Mutating a minibinder against Burkholderia UDP-glucose 4-epimerase

The target is UDP-glucose 4-epimerase from Burkholderia: MTLQGNIHERDWSVEVETRPCESGEFRCRVSVEHGTGAGRFHHTFEHSHAYPTEHEAMIEGLRAGMTWIELKMSQAFNV

The starting design is a 66-residue minibinder: SEAERASNALQGTMLELVDRQRAGLATEADKERAREALATLNEYEAEIDPEVVQLVRNVFENFLRQ

A model of the two together, with the target as the first chain:
Amino acid sequence: MTLQGNIHERDWSVEVETRPCESGEFRCRVSVEHGTGAGRFHHTFEHSHAYPTEHEAMIEGLRAGMTWIELKMSQAFNV
Amino acid sequence: SEAERASNALQGTMLELVDRQRAGLATEADKERAREALATLNEYEAEIDPEVVQLVRNVFENFLRQ
Repeated sequence: MTLQGNIHERDWSVEVETRPCESGEFRCRVSVEHGTGAGRFHHTFEHSHAYPTEHEAMIEGLRAGMTWIELKMSQAFNV
Repeated sequence: SEAERASNALQGTMLELVDRQRAGLATEADKERAREALATLNEYEAEIDPEVVQLVRNVFENFLRQ
């Protein structure tokens, strides 16, 4: 069973796709984008944590993607 | 691949520790996790996307500075 979730804003997006694992838990793949034009980046990673339900995996994947973008943006400001 | 799994684990740990720090729940054990993560990052650095290496290193180092 696969569940997809996404959040799209003008300058960034997060997309998540869940997948079942052998334990019966659920993992997710997180895709993040930020920026426009030549400065745009796209990154995909697999969340290292497995969750008891598909819904939890999707929600936590979205939150993780947003945090990833926030950290990347903070690095760019680097005050 | 082994490097890909390490990269995913490092990013996952990074995100977990940031979450814990923001919630005020970070502990000395979490600092030890960050130190171990930096050692793992150094081991696989050449095989991981440089952009990811830079992000993960900066975050763990800042975490330890707190």

All structures and binding outcomes here are computed, not measured.

Is N8D/L15Q worth making if the goal is tighter binding? In the binder's first helix, Asn8 rests against target Glu46 and hydrogen-bonds to its backbone, while Leu15 nestles among target Phe45, Ala64, Thr67 and Trp68. No, it is predicted to bind worse than the starting design. Asp8 only grazes the target, and Gln15 gains a hydrogen bond to the Ala64 backbone but loses Thr67 and Trp68. A polar amide may suit this largely nonpolar patch poorly, though either mutation could be responsible.

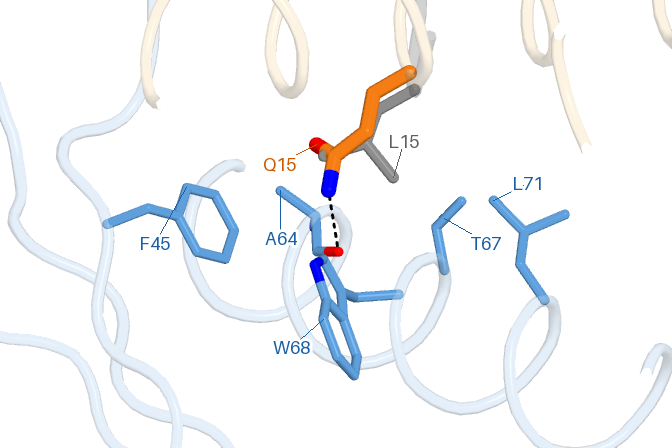
L15Q beside target Phe45, Ala64, Thr67 and Trp68, with the old side chain gray, the new one orange and target residues blue. Here and below, any dashes link polar atoms that lie close in one sampled model; only those that persist from model to model count as bonds in the text.

What verdict describes the effect of L15W/L55Q? Binder Leu15 occupies that same patch, and Leu55, in the third helix, lies against target Trp68 and Leu71. Decline, and the predicted drop is large. The binder cannot be placed reliably, so its new contacts are unknown. Tryptophan may be too bulky, and glutamine may weaken a hydrophobic contact.

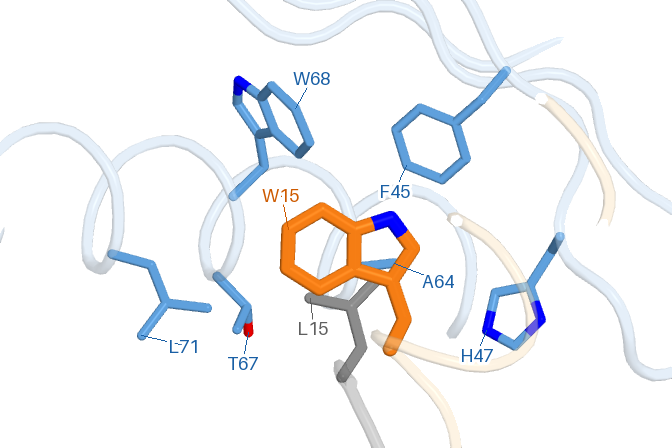
L15W with target Phe45, His47, Ala64, Thr67, Trp68 and Leu71.

Does Q11H/L15P improve, impair or maintain binding? Binder Gln11 hydrogen-bonds to target His43 and Trp68 and, like Leu15 a turn away, touches target Phe45. The pair is predicted to impair binding severely, and no dependable arrangement emerges. Proline probably disturbs the helix, and histidine may not reproduce glutamine's hydrogen bonds.

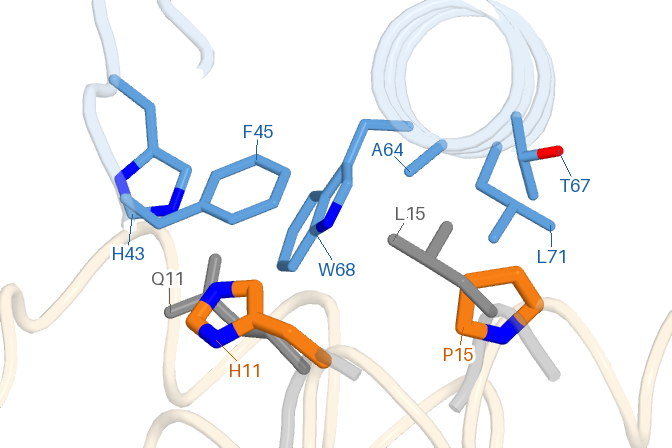
Q11H and L15P near target His43, Phe45, Thr67 and Trp68.

What would you anticipate from M14A? Met14, in the binder's first helix, leans on target Leu71. A decline is predicted. Ala14 makes no lasting contact with the target, and although binder Gln11 and Val18 gain packing on target His43 and Thr67, this apparently cannot replace methionine's long nonpolar reach.

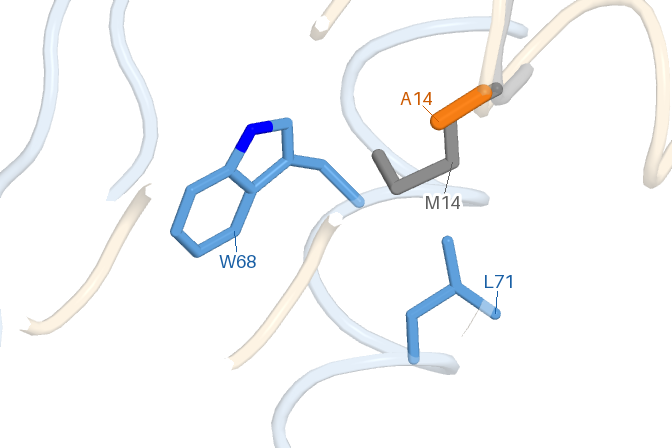
M14A opposite target Trp68 and Leu71.

Would V18L be worth synthesizing for tighter binding? Binder Val18, a turn further along, also touches target Leu71. No, the computed binding is worse. Leu18 still meets Leu71, and the contacts do not explain the loss.

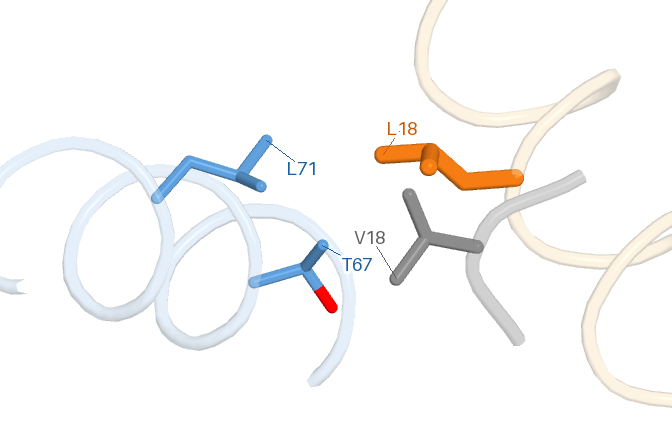
V18L beside target Thr67 and Leu71.

What follows from L55G/V59F? In the binder's third helix, Leu55 covers target Trp68 and Leu71, and Val59 meets Leu71 too. Decline, by prediction. Phe59 keeps the Leu71 contact, but Gly55 loses touch with the target, while binder Met14 picks up Trp68. Glycine removes a hydrophobic side chain and tends to loosen helices, a plausible cause, although phenylalanine's bulk may contribute.

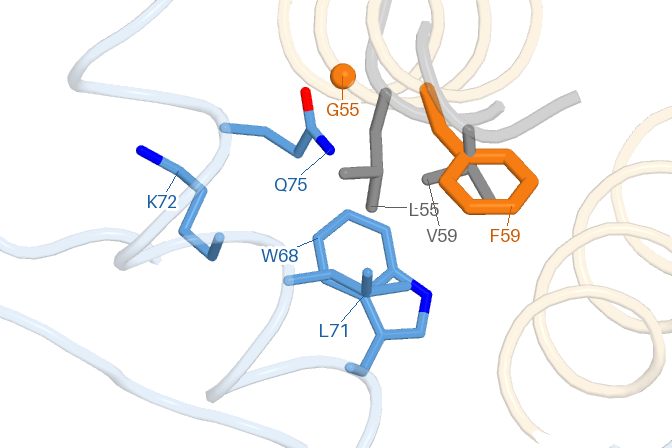
L55G and V59F with target Trp68, Leu71, Lys72 and Gln75.

Should A9L strengthen, weaken or preserve binding? Ala9, in the binder's first helix, has no persistent target contact. It is expected to preserve binding. Leu9 finds no partner either, so the added hydrophobic surface presumably goes unused.

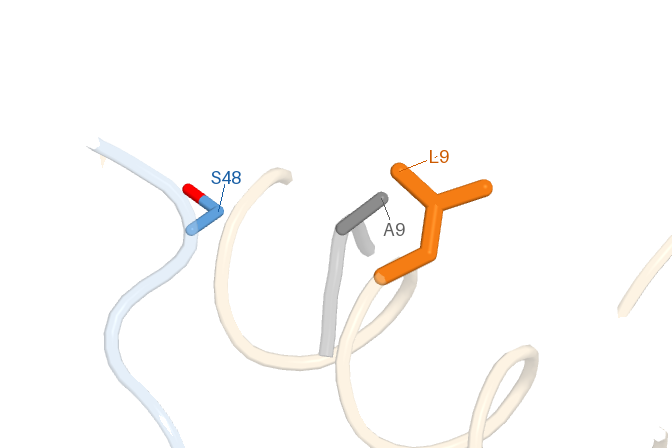
A9L with target Ser48.

If you try Q54N, what do you expect? Gln54, in the binder's third helix, lies against target Gln75. Essentially no change is predicted. The shorter Asn54 only brushes Gln75, suggesting that this contact contributes little.

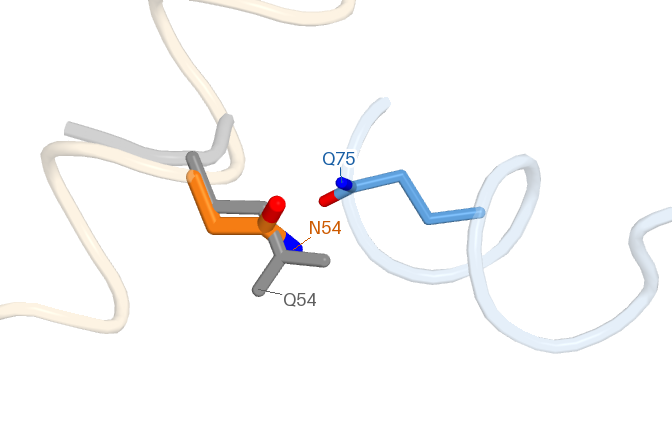
Q54N near target Gln75.

Is N58D worth making for a tighter complex? Binder Asn58, on the same helix, just skims target Gln75. Probably not, as modelled binding looks unchanged. Asp58 hydrogen-bonds to Gln75, and a backbone hydrogen bond appears between binder Gln54 and that residue. Such bonds may only replace ones made with water. The starting design remains the running best.

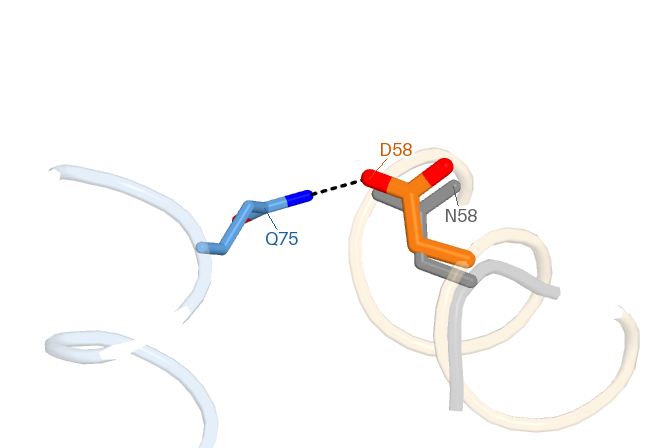
N58D near target Gln75.

Which word sums up N8D/L55M? Binder Asn8 touches target Glu46 and bonds to its backbone, and binder Leu55 contacts target Trp68 and Leu71. Improvement is the prediction, and this becomes the running best. Asp8 stays against Glu46 without the hydrogen bond, and Met55 keeps Trp68 but not Leu71. These contacts do not explain the gain, and neither mutation can be credited alone. Since N8D is tolerated here, L15Q looks the likelier culprit in the first trial.

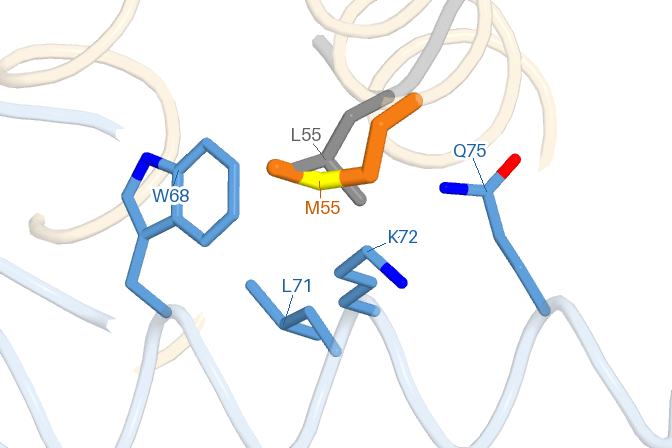
L55M with target Trp68, Leu71, Lys72 and Gln75.

Does adding Q11M/E51K improve, impair or maintain binding? In the running best, Gln11 bonds to target His43 and Trp68 and touches Phe45, while Glu51, in the binder's third helix, rests on target Phe41. It is predicted to impair binding greatly, leaving the binder's placement uncertain. Methionine cannot replace glutamine's hydrogen bonds, and lysine may be repelled by target Lys72, which forms a salt bridge with Glu51 in the starting design.

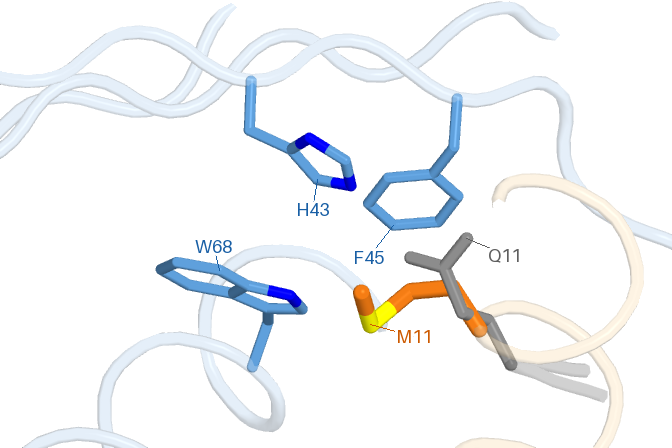
Q11M among target His43, Phe45 and Trp68.

What outcome would you anticipate for R22D/Q54W? Arg22, in the binder's first helix, forms a salt bridge with target Glu70, while binder Gln54 now has no stable contact. A steep decline is predicted, with no trustworthy model of the complex. Aspartate would turn attraction to Glu70 into repulsion, a likely cost, though the large tryptophan may share the blame.

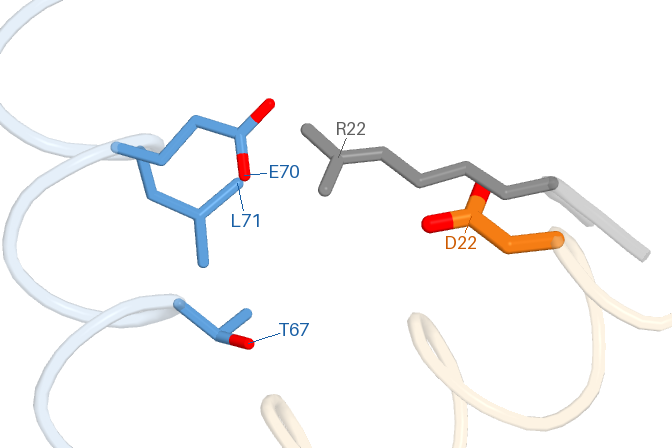
R22D with target Thr67, Glu70 and Leu71.

Does Q11D/E51M merit synthesis if tighter binding is the aim? Binder Gln11 again starts out against target His43, Phe45 and Trp68, and binder Glu51 against target Phe41. Yes, it is predicted to bind better, and both mutations join the running best. Asp11 preserves the hydrogen bonds to His43 and Trp68, and Met51 lies against Phe41 and target Lys72. Binder Met14, Val52 and Met55 also gain contact with target Trp68, Phe41 and Leu71, respectively. A shorter hydrogen-bond acceptor and a nonpolar side chain may together let the helices settle closer, but their effects are not separated.

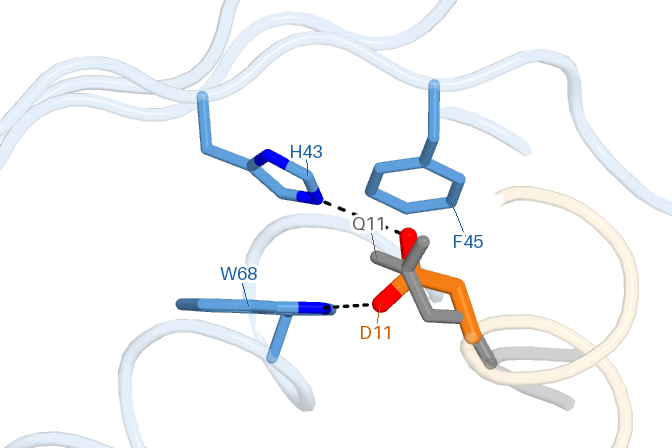
Q11D among target His43, Phe45 and Trp68.

How would you describe the effect of M55V? Binder Met55 now touches target Trp68, Leu71 and Lys72. Improvement, according to the computation, so valine is carried forward. Val55 has the same partners, leaving the gain unexplained by contacts alone. Perhaps this compact side chain fits the site while giving up less freedom of movement than methionine.

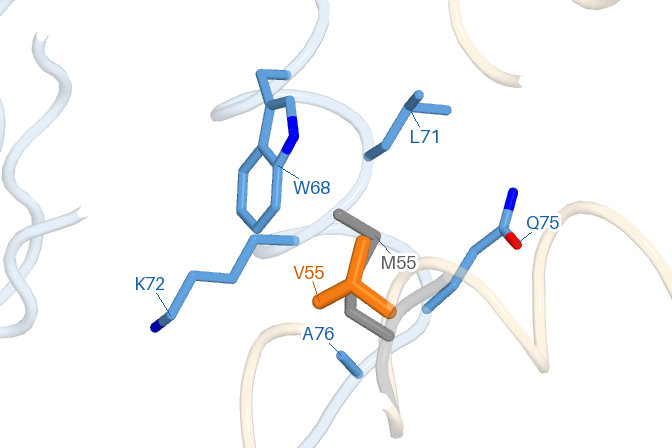
M55V with target Trp68, Leu71, Lys72, Gln75 and Ala76.

Will N58H help, hurt or maintain binding? In the running best, Asn58 sits against target Gln75 and hydrogen-bonds to it. Binding is expected to be maintained, and the mutation is not kept. His58 still touches Gln75 but bonds to target Asn78 instead, apparently an even trade.

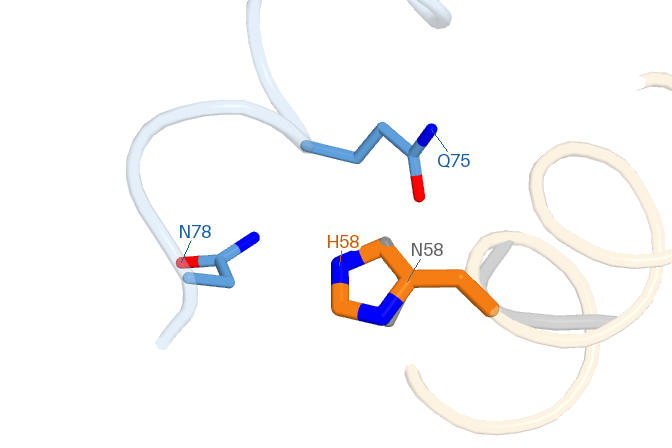
N58H beside target Gln75 and Asn78.

If you try L15H/N62H, what should happen? Binder Leu15 lies against target Phe45, Thr67 and Trp68, while Asn62, in the binder's third helix, has no regular partner on the target. A large decline is predicted, and the bound arrangement is too uncertain to read contacts from. A polar ring in leucine's hydrophobic site is the likelier cause, though N62H is not tested alone.

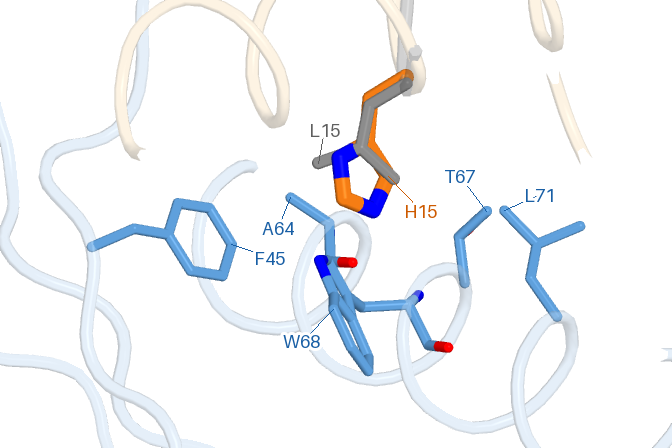
L15H, overlaid on the earlier design's pose, with target Phe45, Ala64, Thr67, Trp68 and Leu71.

The best design overall carries N8D/Q11D/E51M/L55V, has a confidently modelled interface and is predicted to bind far better than the start: SEAERASDALDGTMLELVDRQRAGLATEADKERAREALATLNEYEAEIDPMVVQVVRNVFENFLRQ

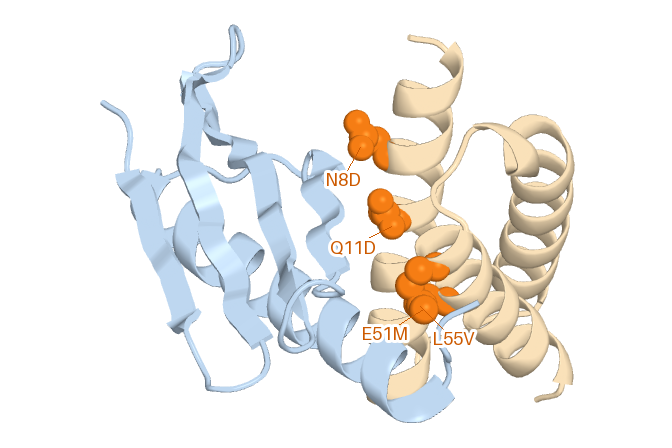
The whole final complex, with the target pale blue, the binder pale orange and side chains that differ from the start as orange spheres.

The predictions favor a binder whose first and third helices cover target Phe41, Phe45, Trp68 and Leu71 with nonpolar side chains. Binder Met14, Leu15 and Val18 supply one side, and Met51, Val52, Val55 and Val59 the other. Fit seems to matter more than bulk: methionine beats alanine at 14, yet valine beats leucine at 18 and methionine at 55.

Around this core, the favored design has a hydrogen-bond acceptor at binder position 11 for target His43 and Trp68, and salt bridges from binder Asp19 and Arg22 to target Arg63 and Glu70. Aspartate is accommodated at 8, and the single mutations at 9, 54 and 58 make little predicted difference. Though these warnings rest on paired mutations, the predictions argue against polar residues, tryptophan or proline at 15, glycine or glutamine at 55, histidine or methionine at 11, and reversed charges at 22 or 51.